# Side-chain replacements in a minibinder against an Actinomycetes SIP domain

A tryptophan on a loop stands out among the many arginines of this site. The target is an SIP domain-containing protein from Actinomycetes, possibly just one domain of it, and the binder is a helical minibinder of 64 residues.

Target sequence: MDRTASTYLADVRSSALLTPHLRRIVLEVEGDYESSGIADEWFRIFLPSPAGESAVLPVSQGKGWSFPDGVPREGRWYSIREYAAPLLTVDIVVHEGGAAAEWARATQPGERIAISGPDGRYGADQPTDWELIAADLTGLPAALRILSELPAGKPAVALLEVPGPEDEQTLEVGDDVEVRWIHNPQHGHGASVLPEAVRSMEWRDGTPYVWMSAEAAATRDVRGYVRREKRVPNGCADVVGYWSLRRNTAR

Starting binder: MPYDEFEASEIFAITNYVANEADTDDLSELYDMVVARRESLGGFTEETLALITEVFNEYYGIDN

Backbone model:
């Protein structure tokens, strides 16, 4: 069942900066919305248009969507940072020129929007001995949720790339989880340092689960390394580009 | 000239899916897999193929 084909109305409950480069939006979702239970689950926000009604459910037409008011809207994929029914928390990267970033900045409590149901990918197809979790700012909401939901005692290494120290977030992790914040002031404008960080870290024994979400070129680089040099089975790696520096395109 | 962001976003997602799931690093094979997966969804036109090529080339860092 493709839960992302289902659509729901949601009401903006709050919008505020969480860090200098992430804005936290809390949505109150109407209806029988359910989390997929998958830690990196994502959903689509159908961005309002000034010409149209914000409270209109789309209708799926094959790969696209139409709206009963005849006004097209853009859709954007975001991680569900947390779902505690009926509240959905989403963290949106703050940057200039992005339609979703501008919507997030301008929205007010009481605005109604359409969203999709969730889907996710996180999780190995076999038991693993430890996890490597790597993310840049765009993957950070999903990475933080993954880390917060790790089973007790699960060993992990997290490599979290953010523009600066003020973009770090406090998180509670078990004794066997190592969190490394990596500062890259060039985020959005230059290459990620995650590929070098993955190569230079000390890999633990046993079979890892590798999860990475970041800029496309960085994920391509790391995917090759993980597959060919570290020989991680394909079912034990999910390495996905959330955006592209060359295209500046979100997932 | 404006990019169809909805369609480009879908093609970007397919490109990532193929890159993550395929057992090959051969760009020609990866490209064919992206085309085939997009074709299976219907509504495939010459404009679709051109957009696939553009998104694919940007994803893999191909300048031509």
């Amino acid at each position: 069942m493709d839960r992302t084909a289902s659509t729901y109305l949601a009401d903006v409950r709050s919008s505020a900066l969480l860090t200098p480069h992430l804005r936290r939006i809390v949505l109150e979702v109407e209806g029988d919305y359910e989390s997929s239970g998958i830690a990196d689950e994502w959903f689509r926000i159908f961005l309002p248009s000034p010409a149209g009604e914000s409270a209109v459910l789309p209708v799926s037409q094959g790969k696209g969507w139409s709206f009963p008011d005849g006004v097209p809207r853009e859709g954007r994929w975001y991680s569900i940072r947390e779902y505690a029914a009926p509240l959905l928390t989403v963290d949106i990267v703050v940057h200039e020129g992005g339609a979703a970033a501008e919507w997030a900045r301008a929205t007010q409590p009481g605005e109604r929007i359409a969203i999709s149901g969730p889907d996710g990918r996180y999780g190995a197809d076999q038991p693993t001995d430890w996890e490597l979790i790597a993310a840049d700012l765009t993957g950070l909401p999903a990475a933080l949720r993954i880390l917060s939901e790790l089973p007790a005692g699960k060993p992990a290494v997290a490599l979290l790339e953010v523009p600066g120290p003020e973009d770090e977030q406090t998180l509670e992790v078990g004794d066997d989880v190592e969190v490394r914040w990596i500062h890259n002031p060039q985020h959005g404008h230059g290459a990620s340092v995650l590929p070098e960080a993955v190569r230079s870290m000390e890999w633990r024994d046993g079979t890892p689960y590798v999860w990475m979400s970041a800029e496309a070129a960085a994920t391509r680089d790391v995917r090759g390394y993980v597959r060919r040099e570290k020989r991680v089975p394909n079912g034990c790696a999910d390495v996905v580009g959330y955006w592209s520096l060359r295209r500046n395109t979100a997932r | 000239m404006p990019y169809d962001e909805f369609e480009a976003s879908e093609i970007f997602a397919i490109t990532n899916y193929v890159a993550n799931e395929a057992d090959t690093d051969d760009l020609s094979e990866l490209y064919d897999m992206v085309v085939a997966r997009r074709e299976s969804l219907g509504g495939f036109t010459e404009e679709t193929l051109a957009l696939i090529t553009e998104v694919f080339n940007e994803y893999y860092g191909i300048d031509n």

All structures and binding effects described here are predicted by computation, not measured at the bench. Each trial makes replacements in the template, the best design so far, and is compared with it.

## Trial 1: N16L

Q: Binder N16, in helix 1, rests against target V240 and hydrogen-bonds to the backbone of target G241. How does leucine compare?

A: N16L is disfavored by the calculation, and no reliable binding pose emerges. Leucine is similar in size but has no side-chain amide, so the missing hydrogen bond is a likely cause.

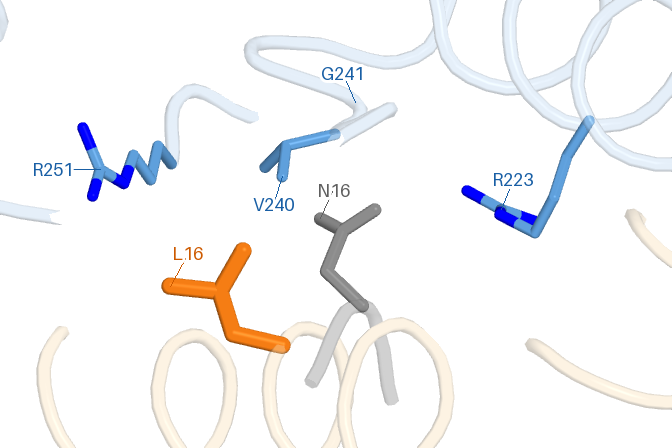
N16L is overlaid on the template's pose near target V240 and G241, with the old side chain gray, the new one orange and target residues blue. Only one of the repeated predictions is pictured each time, with dashes for its possible hydrogen bonds; a bond that most other predictions lack is treated as absent in the text.

## Trial 2: E5D+Y17E+D25E

Q: In the binder's loops, E5 lies near the like-charged target E74, and D25 forms a salt bridge with target R228. Y17, in helix 1, leans on target R121. What follows from E5D+Y17E+D25E?

A: The calculation strongly favors the set, which becomes the template. The pose shifts: D5 grazes target R73, E17 grazes target R121, and E25 keeps the bridge. Binder D4 gains a salt bridge with target R76, though it also nears target E74. Binder E21 loses its bridge to target R121, and binder N20 its contacts with target D238. Added negative charge plausibly suits this arginine-rich surface, but no single replacement can be credited.

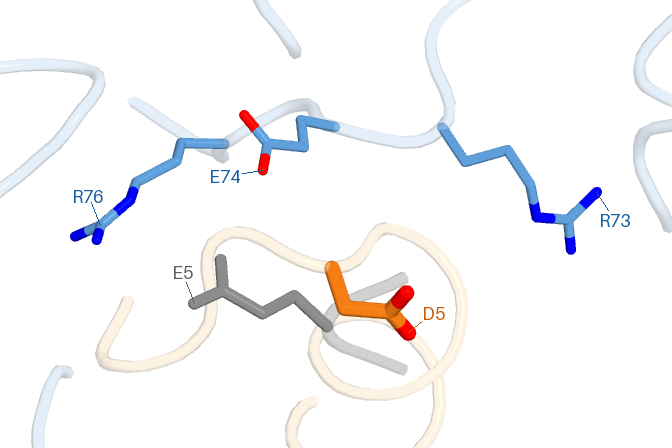
E5D is shown with target R73, E74 and R76.

## Trial 3: E10L

Q: Binder E10, in helix 1, makes a salt bridge with target R44. What happens with leucine there?

A: E10L is strongly disfavored. L10 finds no lasting partner, and binder F6 loses touch with target F46. The charge pair probably helps anchor this end of the helix.

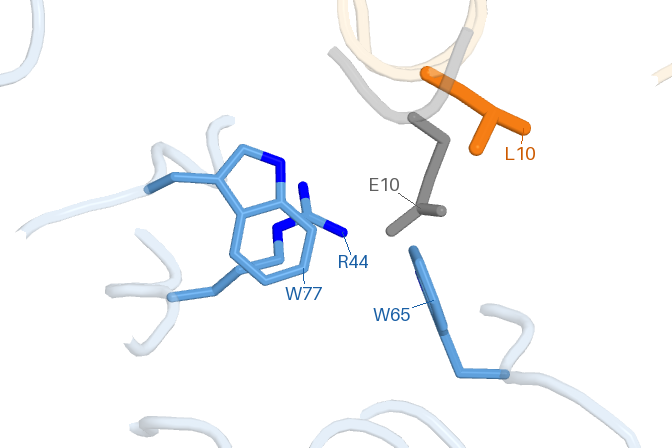
E10L appears beside target R44, W65 and W77.

## Trial 4: E21M

Q: Binder E21, in helix 1, now only brushes target R227 and N234. How does methionine fare?

A: The calculation disfavors it by a wide margin. M21 brushes the same residues, so its own contacts do not explain the result. Longer-range charge attraction may matter, as may the lost hydrogen bond between binder S9 and target R44.

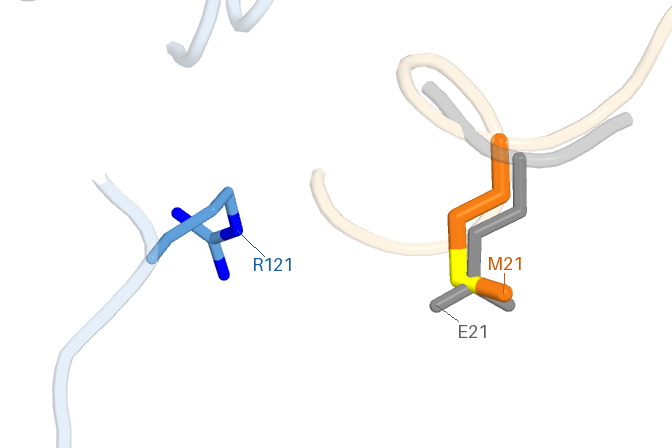
E21M is drawn with target R121.

## Trial 5: E17Y+I62Y+D63W

Q: Binder E17 lightly touches target R121. In the binder's closing loop, I62 skims target R246 and D63 forms a salt bridge with it. What do three aromatic replacements do?

A: Together they are strongly disfavored, leaving no dependable pose. Removing two acids near arginines could be responsible, although the added bulk could be too.

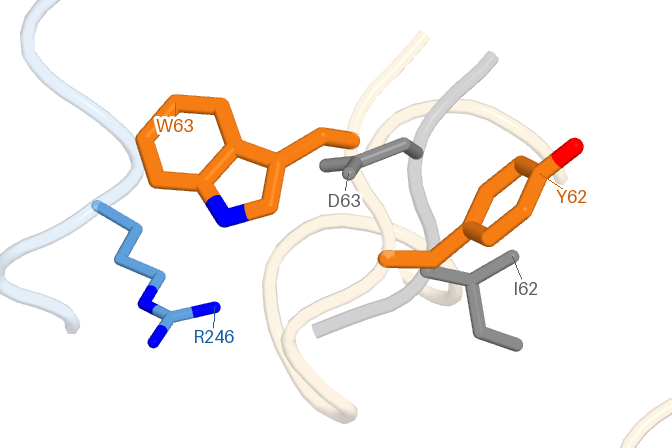
I62Y and D63W are shown with target R246.

## Trial 6: N20Q+S40Y+Y60Q

Q: Binder N20, in helix 1, hydrogen-bonds to the backbone of target V239 and, through its own backbone, to target R227. S40 in helix 2 grazes target K63, and Y60 in helix 3 lies against target R220. How does N20Q+S40Y+Y60Q compare?

A: The calculation disfavors it. Q20 keeps both bonds and adds one to the backbone of target A237. Y40 settles against target K63, and the backbones of Y40 and Q60 bond to target K63 and R220, respectively. These gains may not repay the loss of the Y60 ring or the greater flexibility of glutamine.

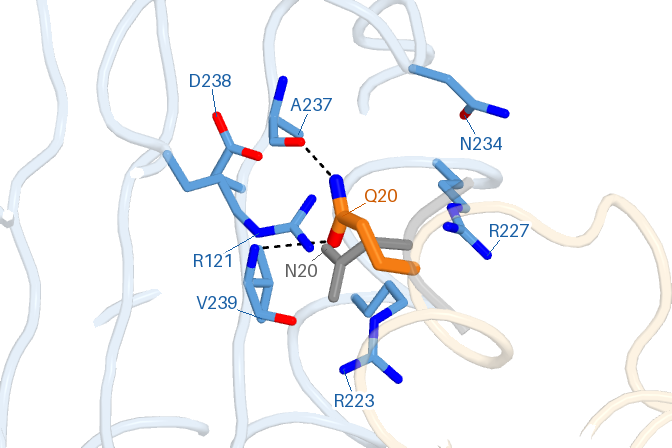
N20Q is shown among target R227, A237, D238 and V239.

## Trial 7: F6I

Q: Binder F6, in helix 1, nestles among target R44, F46, W65 and F67, and shares a backbone hydrogen bond with target R73. What does isoleucine do here?

A: F6I is favored by the calculation and joins the template. I6 keeps the backbone bond and the contacts with target R44, F46 and F67, while trading target W65 for packing against R73 and E74. A compact, branched side chain may fit this partly aromatic pocket more comfortably than a ring.

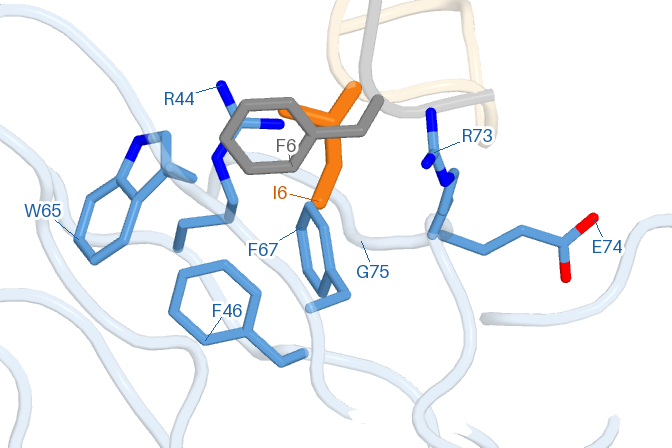
F6I is surrounded by target R44, F46, W65, F67, R73 and E74.

## Trial 8: E58Y

Q: Binder E58, in helix 3, makes only faint contact with target R220, S244 and R246. What is the effect of tyrosine?

A: The calculation strongly disfavors E58Y, even though Y58 hydrogen-bonds to target S244 and presses against both it and R246. An acid near these arginines is probably worth more than the added packing.

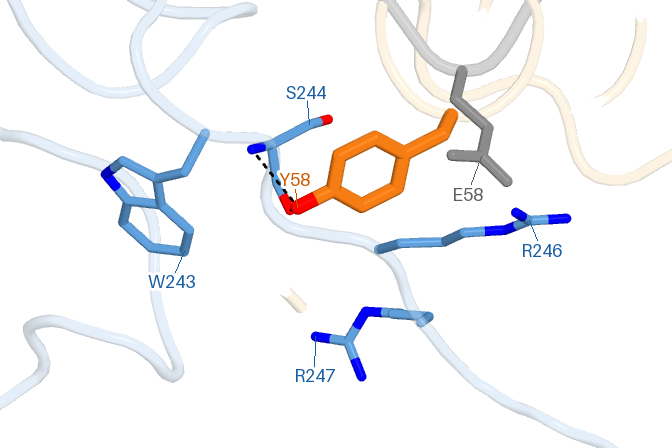
E58Y appears with target W243, S244, R246 and R247.

## Trial 9: I6Y+E10Y+Y59W

Q: Binder I6 occupies the pocket by target F46 and F67, and binder E10 pairs with target R44. Y59, in helix 3, lies against target A216 and R220 and hydrogen-bonds to target R223. What if all three are enlarged?

A: This variant is heavily disfavored and cannot be placed reliably on the target. Losing the E10 charge echoes trial 3, but crowding at either of the other positions may contribute.

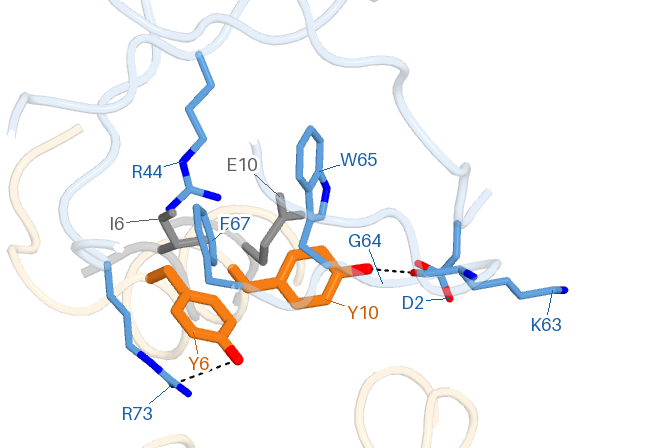
I6Y and E10Y are drawn near target R44, W65, F67 and R73.

## Trial 10: P2E+D4E+E21Y

Q: In the binder's opening loop, P2 rests on target W243, while D4 bridges to target R76 and hydrogen-bonds to the backbones of target G75 and A99. Binder E21 skims target R227 and N234. How does P2E+D4E+E21Y fare?

A: It is strongly disfavored, with no trustworthy pose. The binder becomes more negative overall, so net charge alone is not enough. Altered loop geometry or the loss of E21, as in trial 4, may be responsible.

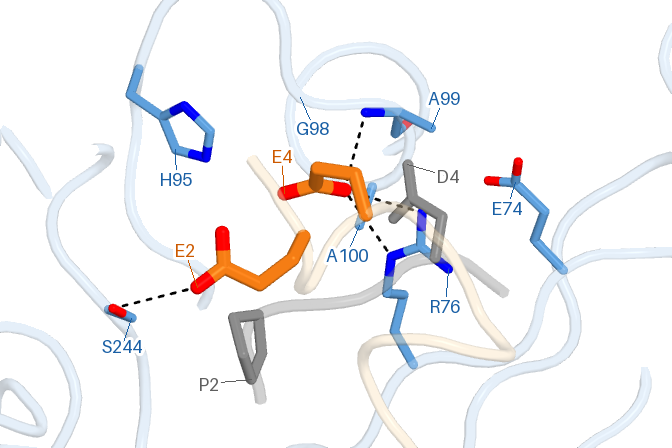
P2E and D4E are shown with target E74, R76, A99 and S244.

## Trial 11: N57S

Q: Binder N57, in helix 3, has no persistent contact with the target. Does serine change anything?

A: N57S is disfavored by the calculation. S57 has no steady partner either, and the contacts offer no clear explanation.

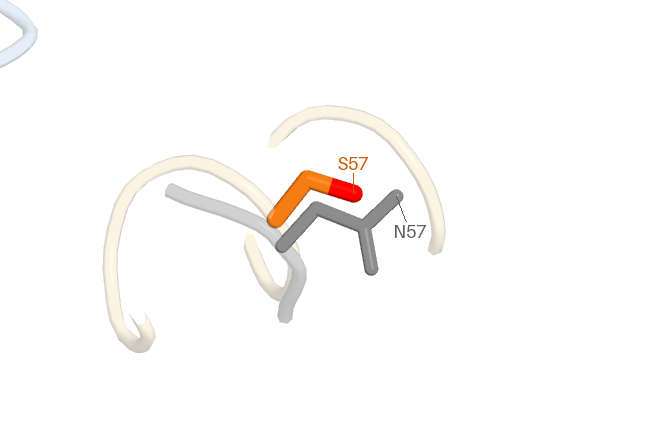
N57S is shown with no target residue close enough to draw.

## Trial 12: F12W

Q: Binder F12, in helix 1, lies over target G241 and W243. How does tryptophan compare?

A: The calculation favors F12W, and it is carried forward. W12 sits against target A216 and G241 and hydrogen-bonds to the G241 backbone. Binder I6 and E10 gain packing with target W65, while binder Y59 leaves target A216. The indole NH, a donor that phenylalanine lacks, is a plausible source of the advantage.

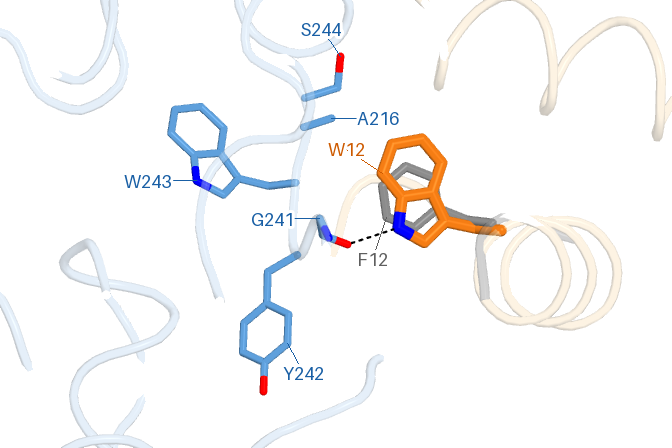
F12W appears beside target A216, G241, Y242 and W243.

## Trial 13: I6L+A19D+I62E

Q: Binder I6 now touches target R44, F46, W65, F67, R73 and E74. The backbone of A19, in helix 1, bonds to target R227, and binder I62 grazes target R246. What comes of I6L+A19D+I62E?

A: The combination is strongly disfavored. D19 forms a salt bridge with target R223 but loses the backbone bond, L6 lets go of target W65 and E74, and E62 remains peripheral. The new charge pair apparently cannot offset a poorer fit, though the individual effects are not separated.

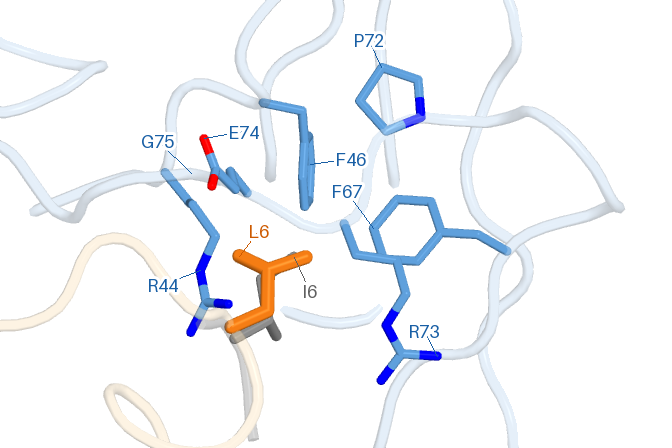
I6L is shown among target R44, F46, F67, R73 and E74.

## Trial 14: I6V+I14N+N20Y

Q: Along binder helix 1, I6 fills its pocket, I14 brushes target M1, and N20 bonds to target R227 and V239. What happens with valine, asparagine and tyrosine, respectively?

A: The calculation disfavors them by a large margin. V6 loses the backbone bond to target R73, and N14 has no stable contact. Y20 keeps the bond to target V239 and reaches target R223 and A237, but loses R227. Binder A22 and D23 also lose their bonds to target N234, suggesting a looser hold at both ends of the helix.

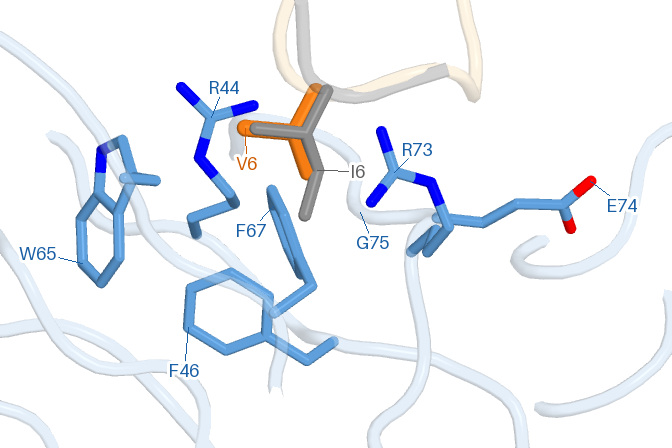
I6V is drawn with target R44, F46, W65, F67 and R73.

## Trial 15: Y59K

Q: Binder Y59 rests against target R220, bonds to it through the binder backbone, and hydrogen-bonds to target R223. How does lysine fare?

A: Y59K is strongly disfavored, and its pose is uncertain. Lysine removes the ring and brings a positive charge toward two arginines, which probably repel it.

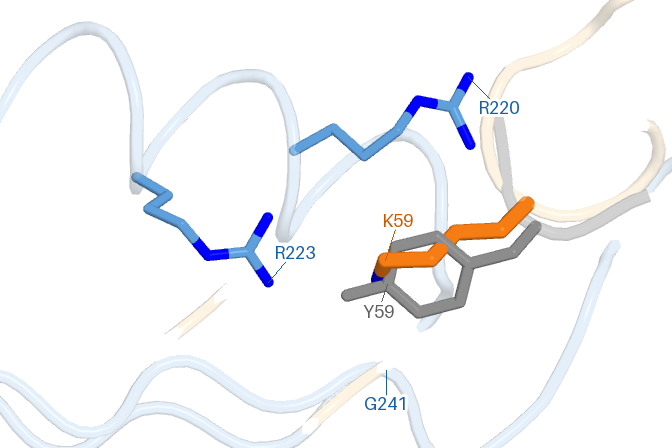
Y59K is overlaid on the template's pose near target R220, R223 and G241.

## Trial 16: G42W

Q: Binder G42, in the loop after helix 2, just reaches target K63. What does tryptophan do there?

A: The calculation is essentially indifferent, so the template keeps glycine. W42 lies against target R3, G64 and W65, but that packing may be offset by the loss of glycine's backbone freedom.

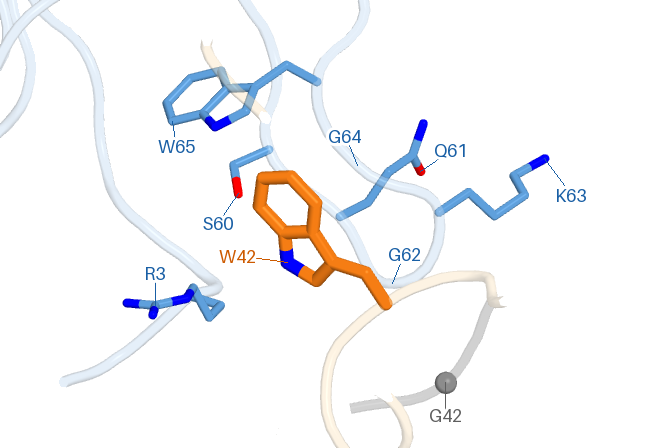
G42W appears with target R3, K63, G64 and W65.

## The final design

The best design is the template from trial 12, carrying E5D+F6I+F12W+Y17E+D25E. The calculation strongly favors it over the start and predicts its interface with confidence.

Final binder: MPYDDIEASEIWAITNEVANEADTEDLSELYDMVVARRESLGGFTEETLALITEVFNEYYGIDN

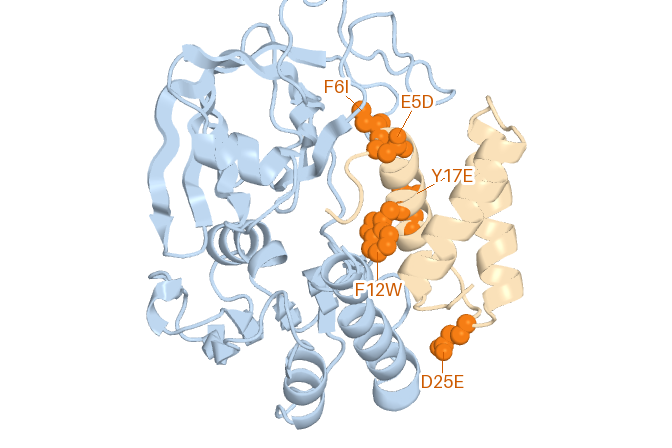
The final complex shows the target in pale blue and the binder in pale orange, with side chains that differ from the start as orange spheres.

## What this target wants from a binder

The predictions favor an interface carried mainly by binder helix 1. Isoleucine suits position 6, in the pocket of target F46, W65 and F67, with glutamate at 10 to pair with target R44. Tryptophan at 12 and asparagine at 16 donate hydrogen bonds to the backbone of target G241. Asparagine at 20 does the same for target V239, although its alternatives appear only in combinations. In helix 3, tyrosine at 59 offers a ring and a hydroxyl to target R220 and R223.

Around this core, the predictions favor acids: glutamate at binder positions 21 and 58, even where direct contact is faint, and D5, E17 and E25 as a group. They argue against exchanging the acids at 10, 21 or 58 for nonpolar or aromatic side chains, removing the amide at 16, or facing the target's arginines with lysine at 59. Extra contacts alone are a poor guide to stronger predicted binding.